The target is a TetR-like C-terminal domain-containing protein from Mycobacteriaceae.

Target sequence: MVDSVVAGAAHLADRTDTGTLYDDVTAWATDLFEYFLKPSGWTAVRITVDAVAGIATLDGIRARVTEPLIETSTAIFQRALRRGEISTEAASLDVAECLFGSVMMHVMNLAPASHHDAKLNAHQHVRPFIDIVLTGIGARIPGADPD

Starting minibinder sequence: DAERLRREFRRIRRRVLRAVAASGGPNSPRMVRLLEAQFDKADRIPDPVIKFFYGLGLYSAARLHLRHVRRRRRR

Computed backbone of the complex, before any changes:
Amino acid sequence: MVDSVVAGAAHLADRTDTGTLYDDVTAWATDLFEYFLKPSGWTAVRITVDAVAGIATLDGIRARVTEPLIETSTAIFQRALRRGEISTEAASLDVAECLFGSVMMHVMNLAPASHHDAKLNAHQHVRPFIDIVLTGIGARIPGADPD
Amino acid sequence: DAERLRREFRRIRRRVLRAVAASGGPNSPRMVRLLEAQFDKADRIPDPVIKFFYGLGLYSAARLHLRHVRRRRRR
């Protein structure tokens, strides 16, 4: 069980180089959303919560689950910095934390009967959070209303 | 204590929207609209614990924006 949870999280790291910050973050958040809808992703959430609550034997497992997710977000922002889309990667960890928390709580609020449809429409579920976070750091949003 | 969590959610909403509206960044008006829409969605969540954590997520996004606005002004 732990090995499949760790392997699932590591797989997310391989899929997010689309050429723009917005599309990379969207792919990352979409993959995270789909991961949380799986039993293995839900187990990772439970381990993370228990480790924060001070169950020390789980802290090493938590790190192995969360580390690939943080590395992927860091890589996304480093690429965007190199492309000139942003002037600093200082917000990288904050963005990852905001999206991780938002996506997780959003999945927790979905009835199990809605999970199949949610998988088919994952982009629509994550887009509001992406728009908020990237707008907040001044990143370009394709098709954004200038208002 | 469900009522306490609902009160904290409303306090967070008010504080967040006021702070972002006052921040004066070029994206701040859009941030207010986006945050308000998500707070409205979160307000409809029946579970007060989940609602409160949604509010904390939106608060974190607002803080990230305010930090960004401050950084821009120093340049």

None of these binders was made or tested, and all structures and binding effects are computed predictions.

The first candidate, L35F/H65N, ranked far worse than the reference, meaning the best binder so far, here the starting design. Binder L35 in helix 2 had packed against target I132, while H65 in helix 3 had rested on target G136 and hydrogen-bonded to its backbone. The candidate could not be placed reliably on the target, and either change could have been responsible.

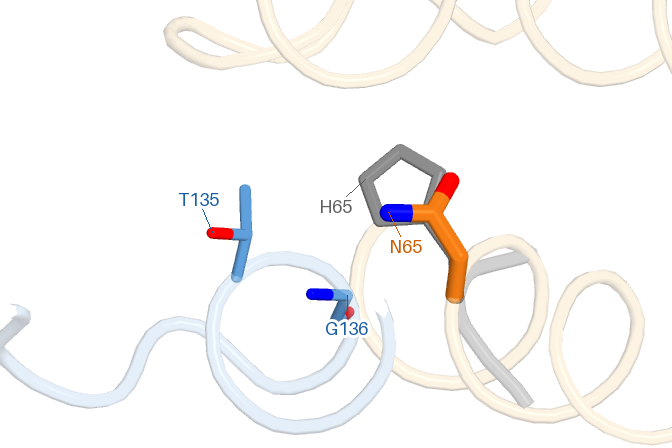
H65N near target T135 and G136, with the candidate overlaid on the earlier pose, the old side chain in gray, the new one in orange and target residues in blue. Dashes in these pictures mark polar contacts in a single prediction; the text goes by what most predictions agree on, which may be fewer bonds.

With L35N, predicted affinity fell sharply. Asparagine is close to leucine in size but polar, which probably made it a poor partner for the hydrocarbon side chain of target I132. The binding pose became uncertain, so no new contacts could be assigned.

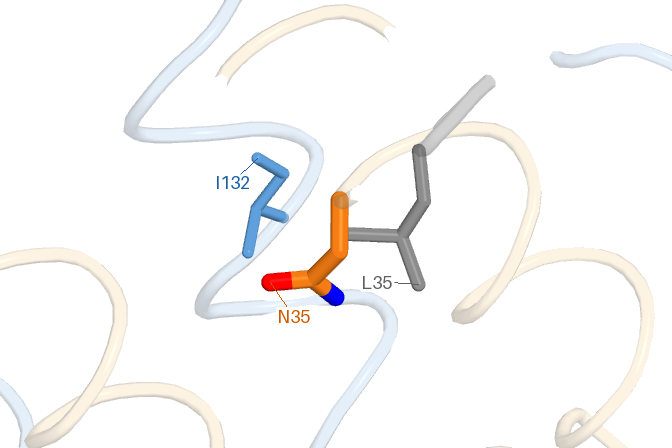
L35N beside target I132.

L58W ranked about level with the reference and was not kept. In helix 3, leucine had only grazed target I132, whereas tryptophan lay against both F129 and I132. Elsewhere, binder L64 reached target C98, R71 gained contact with target A90 and a salt bridge to D94, and R30 lost target A144. The added contacts brought no clear benefit, for reasons the structure did not reveal.

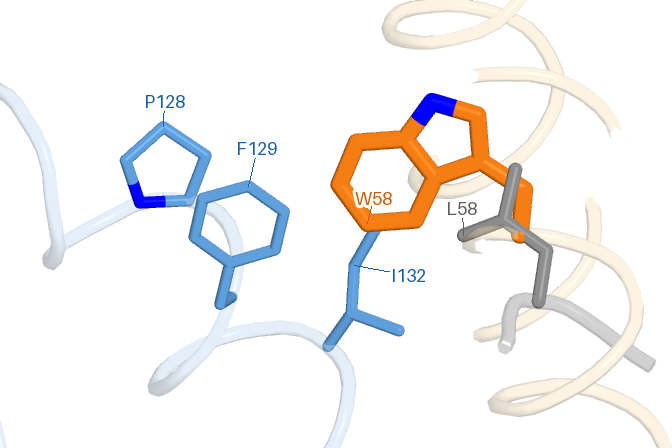
L58W with target P128, F129 and I132.

L35H was far inferior by the score. No dependable pose remained once a polar ring replaced the leucine against target I132. Together with the asparagine and phenylalanine candidates, this suggested a preference for an aliphatic side chain, although phenylalanine had not been tried alone.

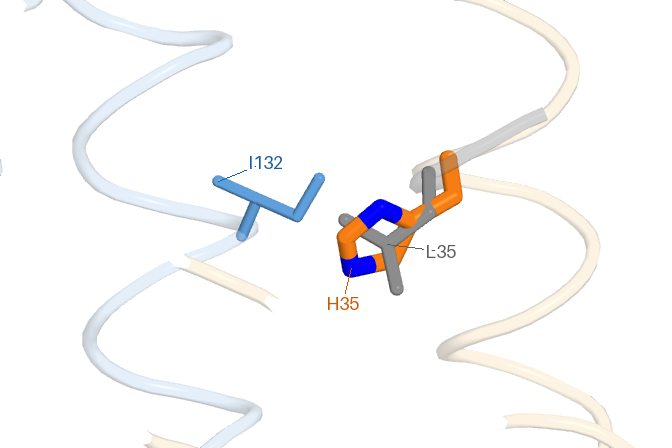
L35H next to target I132.

Predicted affinity also dropped steeply with L34K. This helix 2 leucine had covered target I132 and T135, and with lysine the model found no convincing arrangement. A charged group was probably costly on such a largely nonpolar patch, even with the acidic target D131 nearby.

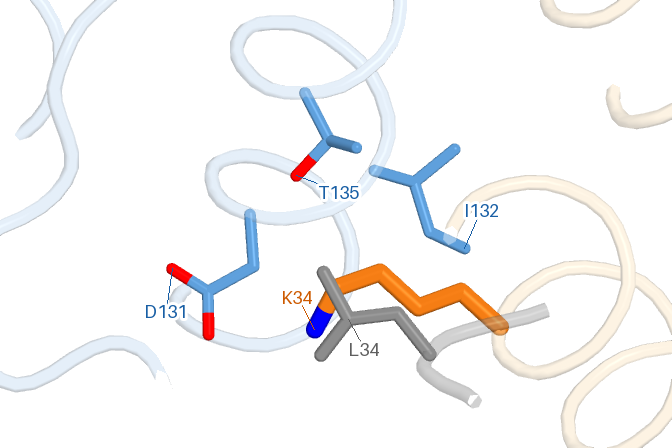
L34K among target D131, I132 and T135.

The L64H candidate ranked far worse. From helix 3, L64 had nestled against target D94, V95 and I137. Histidine left the docking unresolved, plausibly because a flat, polar ring could not reproduce leucine's fit against the valine and isoleucine.

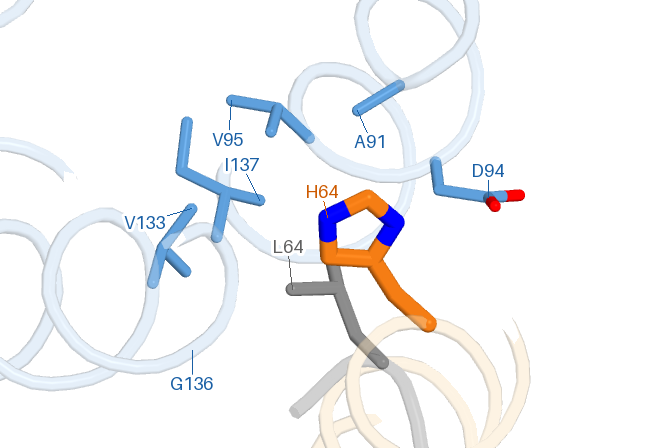
L64H surrounded by target A91, D94, V95, V133, G136 and I137.

L34M/Q38L was inferior to the reference by the score. Both helix 2 residues had touched target I132, and L34 had also met T135. The replacements were hydrophobic, yet the pose was unreliable, so nonpolar character alone was apparently not enough here. The effects of the two changes could not be separated.

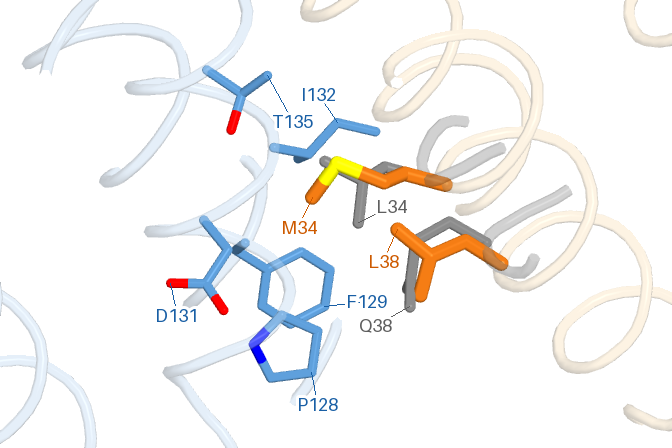
L34M/Q38L with target P128, F129, D131, I132 and T135.

R30F lowered predicted affinity. The helix 2 arginine had lain along target T135 and A144 and hydrogen-bonded to the backbone of D145. Phenylalanine cannot donate such a bond and may have suited this loop region less well, but the pose was too uncertain to confirm that.

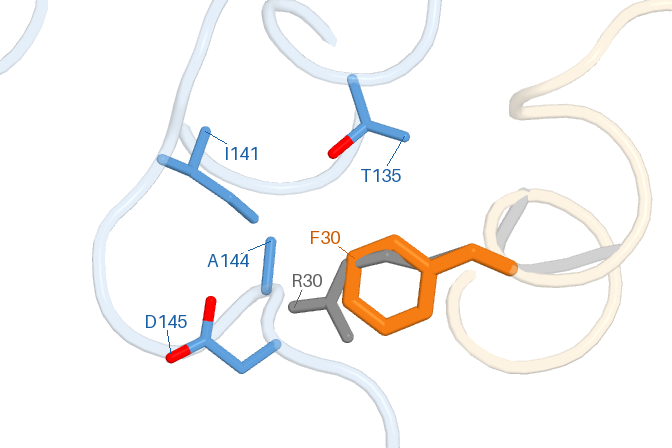
R30F near target T135, I141, A144 and D145.

R71Y left the ranking essentially unchanged, and the starting design remained the reference. Late in helix 3, arginine had only brushed target T88 and A90. Tyrosine settled against T88, while binder R30 lost its contact with target A144. This position seemed to lie at a tolerant edge of the interface.

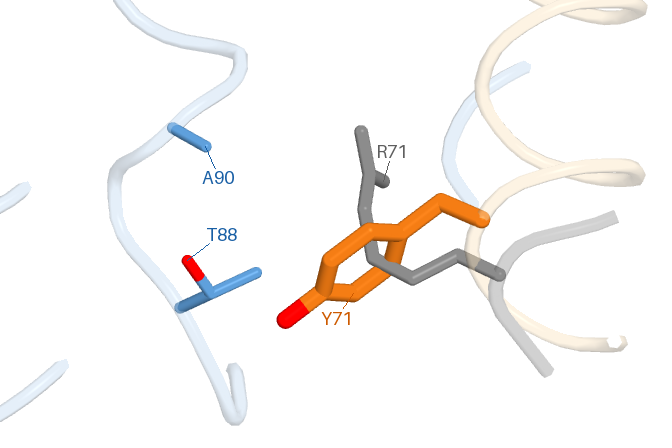
R71Y beside target T88 and A90.

With K41Y, predicted affinity rose, and this candidate became the reference. The helix 2 lysine had made only glancing contact with target P128. Tyrosine packed against target H106 and hydrogen-bonded to N109, and binder Q38 gained contact with target P128. A ring tipped with a hydroxyl probably suited this site because it offered both a packing surface and a polar partner.

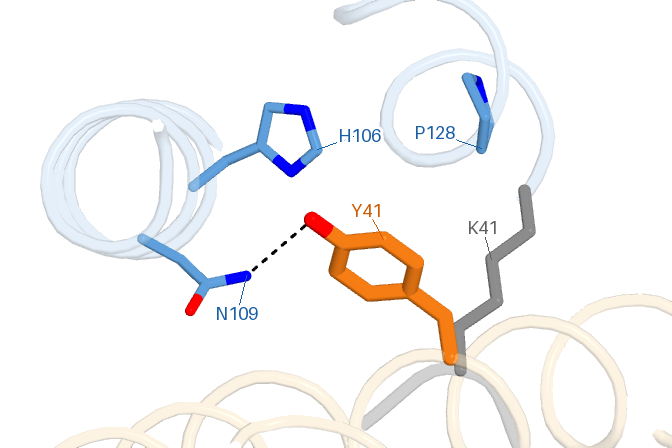
K41Y with target H106, N109 and P128.

Y54F ranked worse than the new reference. In helix 3, Y54 had contacted target M105, H106 and F129, with a hydrogen bond to H106. Phenylalanine retained only F129. Since the two side chains differ by just a hydroxyl, that group likely helped hold the ring in place.

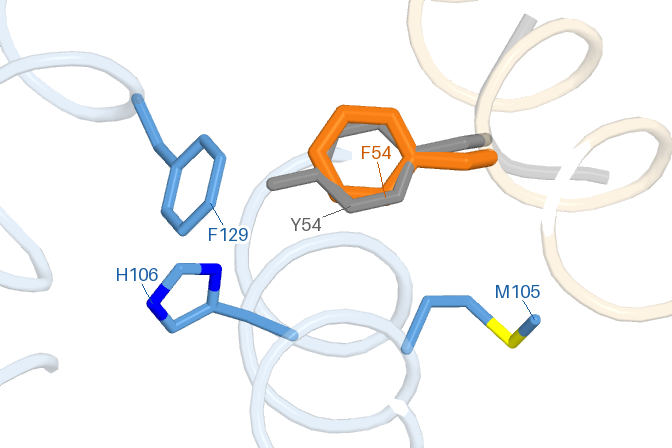
Y54F among target M105, H106 and F129.

The Y41K/H68N candidate was far inferior by the score. Returning to lysine gave up the tyrosine's contacts with target H106 and N109. In helix 3, N68 still touched target I137 but lacked histidine's hydrogen bond to its backbone. Binder N27 and H65 also lost their bonds to the backbone of target T135 and G136, respectively, and Y54 stopped packing against target H106. Both ends of the interface suffered, and each change may have contributed.

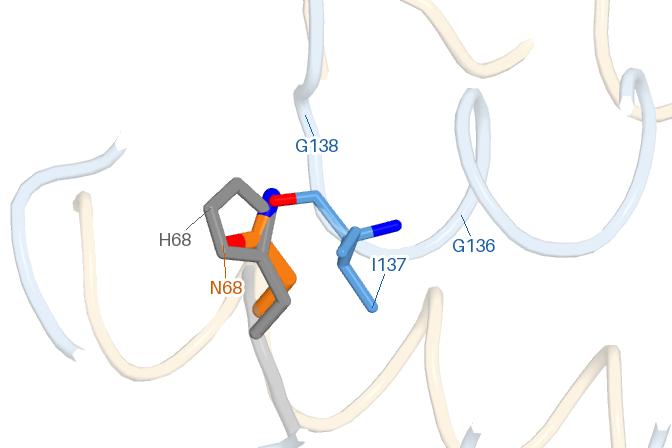
H68N beside target G136, I137 and G138.

Y54L caused a large fall in predicted affinity. Leucine gave up target M105, H106 and F129 and merely skimmed N109. Binder Y41 lost target H106 and N109, and the loop residue I45 lost N109 too, with only a new contact between binder R71 and target A90 in return. Compared with the milder loss from phenylalanine, this suggested that the ring mattered as well as the hydroxyl, perhaps by supporting neighboring contacts.

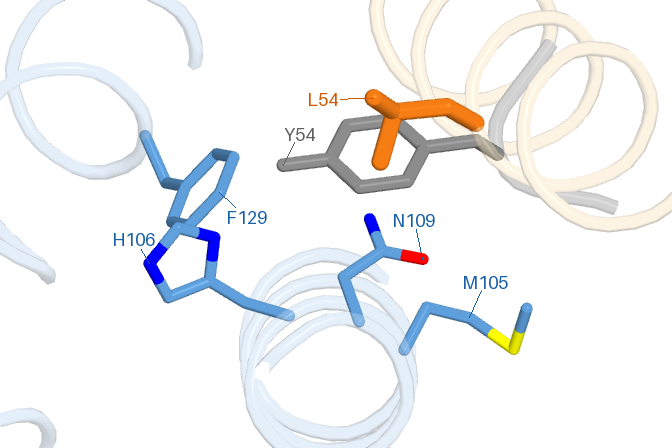
Y54L with target M105, H106, N109 and F129.

M31L/Y41K ranked worse. In helix 2, methionine had spanned target I132, T135 and G136, while the shorter leucine reached only I132. K41 found no stable partner, and binder Y54 again stopped packing against target H106. Undoing the favorable tyrosine was a plausible cause, but leucine's own effect was not isolated.

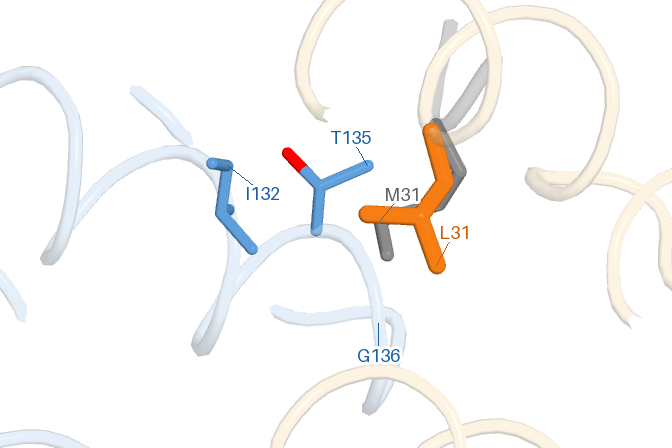
M31L near target I132, T135 and G136.

M31L/A61S was superior by the score and took over as the reference, with Y41 retained. L31 again contacted only target I132. In helix 3, S61 lightly touched target C98, I132 and V133, as alanine had, and now S102 as well. Binder L64 gained target V133, while I50 lost target M108. These small shifts did not clearly explain the gain, and neither change could take the credit alone. The result did show that leucine was acceptable at position 31 in this combination.

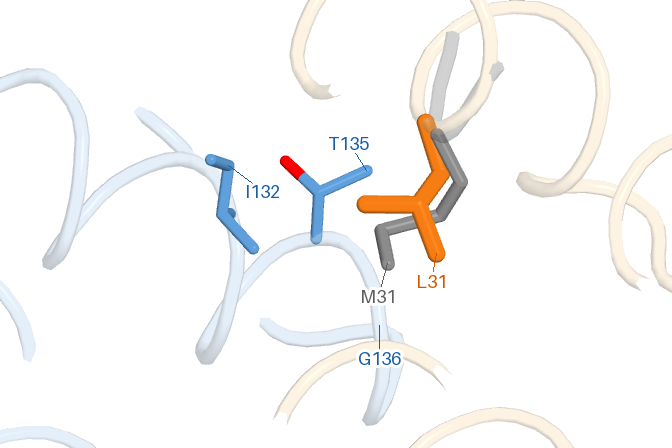
M31L, from the M31L/A61S candidate, with target I132, T135 and G136.

Q38K/V49T made no appreciable difference to predicted affinity and was not carried forward. K38 kept glutamine's contacts with target P128 and I132 and added F129, probably helped by its long hydrocarbon stem. Position 49 in helix 3 had no lasting target contact with either side chain. Binder R30 gained a hydrogen bond to target T135, but L64 lost target C98 and V133, so gains and losses may have canceled.

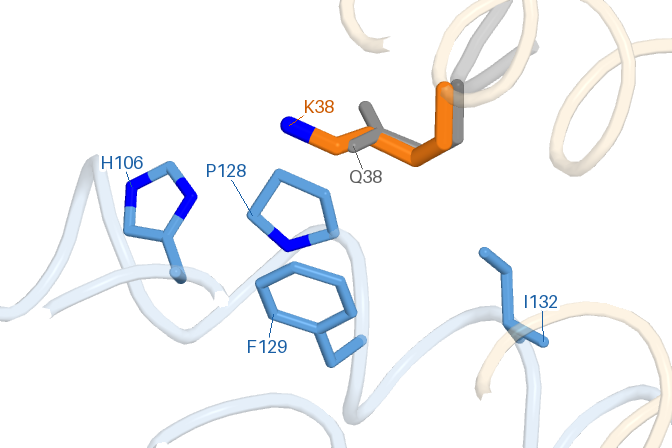
Q38K with target H106, P128, F129 and I132.

The best design overall carried M31L/K41Y/A61S. It ranked far better than the starting design, and its interface was modeled with confidence.

Final minibinder sequence: DAERLRREFRRIRRRVLRAVAASGGPNSPRLVRLLEAQFDYADRIPDPVIKFFYGLGLYSSARLHLRHVRRRRRR

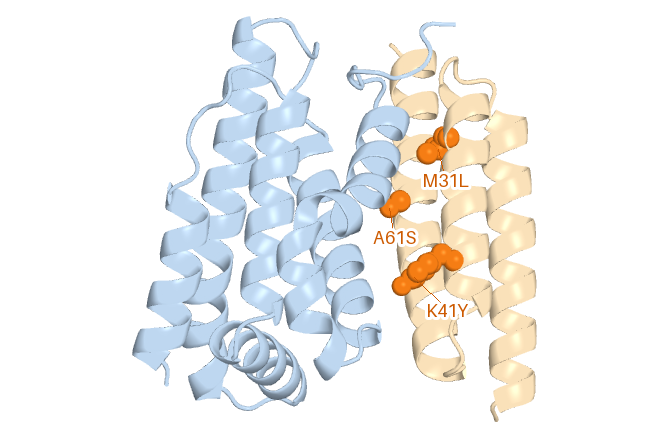
The whole final complex, with the target in pale blue, the binder in pale orange and side chains that differ from the start as orange spheres.

The predictions favored a binder that covered two nonpolar patches with aliphatic side chains. Binder L31, L34 and L35 gathered around target I132, and L64 lay against target V95, C98, V133 and I137. At target H106 and N109, the preference was for tyrosines: Y41 hydrogen-bonded to N109, Y54 hydrogen-bonded to H106, and both packed against H106. Binder I45, I50 and F53 added packing on target N109 and M105.

Polar side chains completed the modeled interface. Binder N27, H65 and H68 bonded to the backbone of target T135, G136 and I137, respectively, and R67 formed a salt bridge with target D94, although none of these was changed on its own. Arginine was preferred over phenylalanine at binder position 30, and serine at 61 was favored as part of a pair with L31.

The predictions argued against polar or charged replacements at binder positions 34, 35 and 64, and against giving up the tyrosine at 41 or 54. They offered no clear reward for simply adding aromatic bulk at 58 or 71.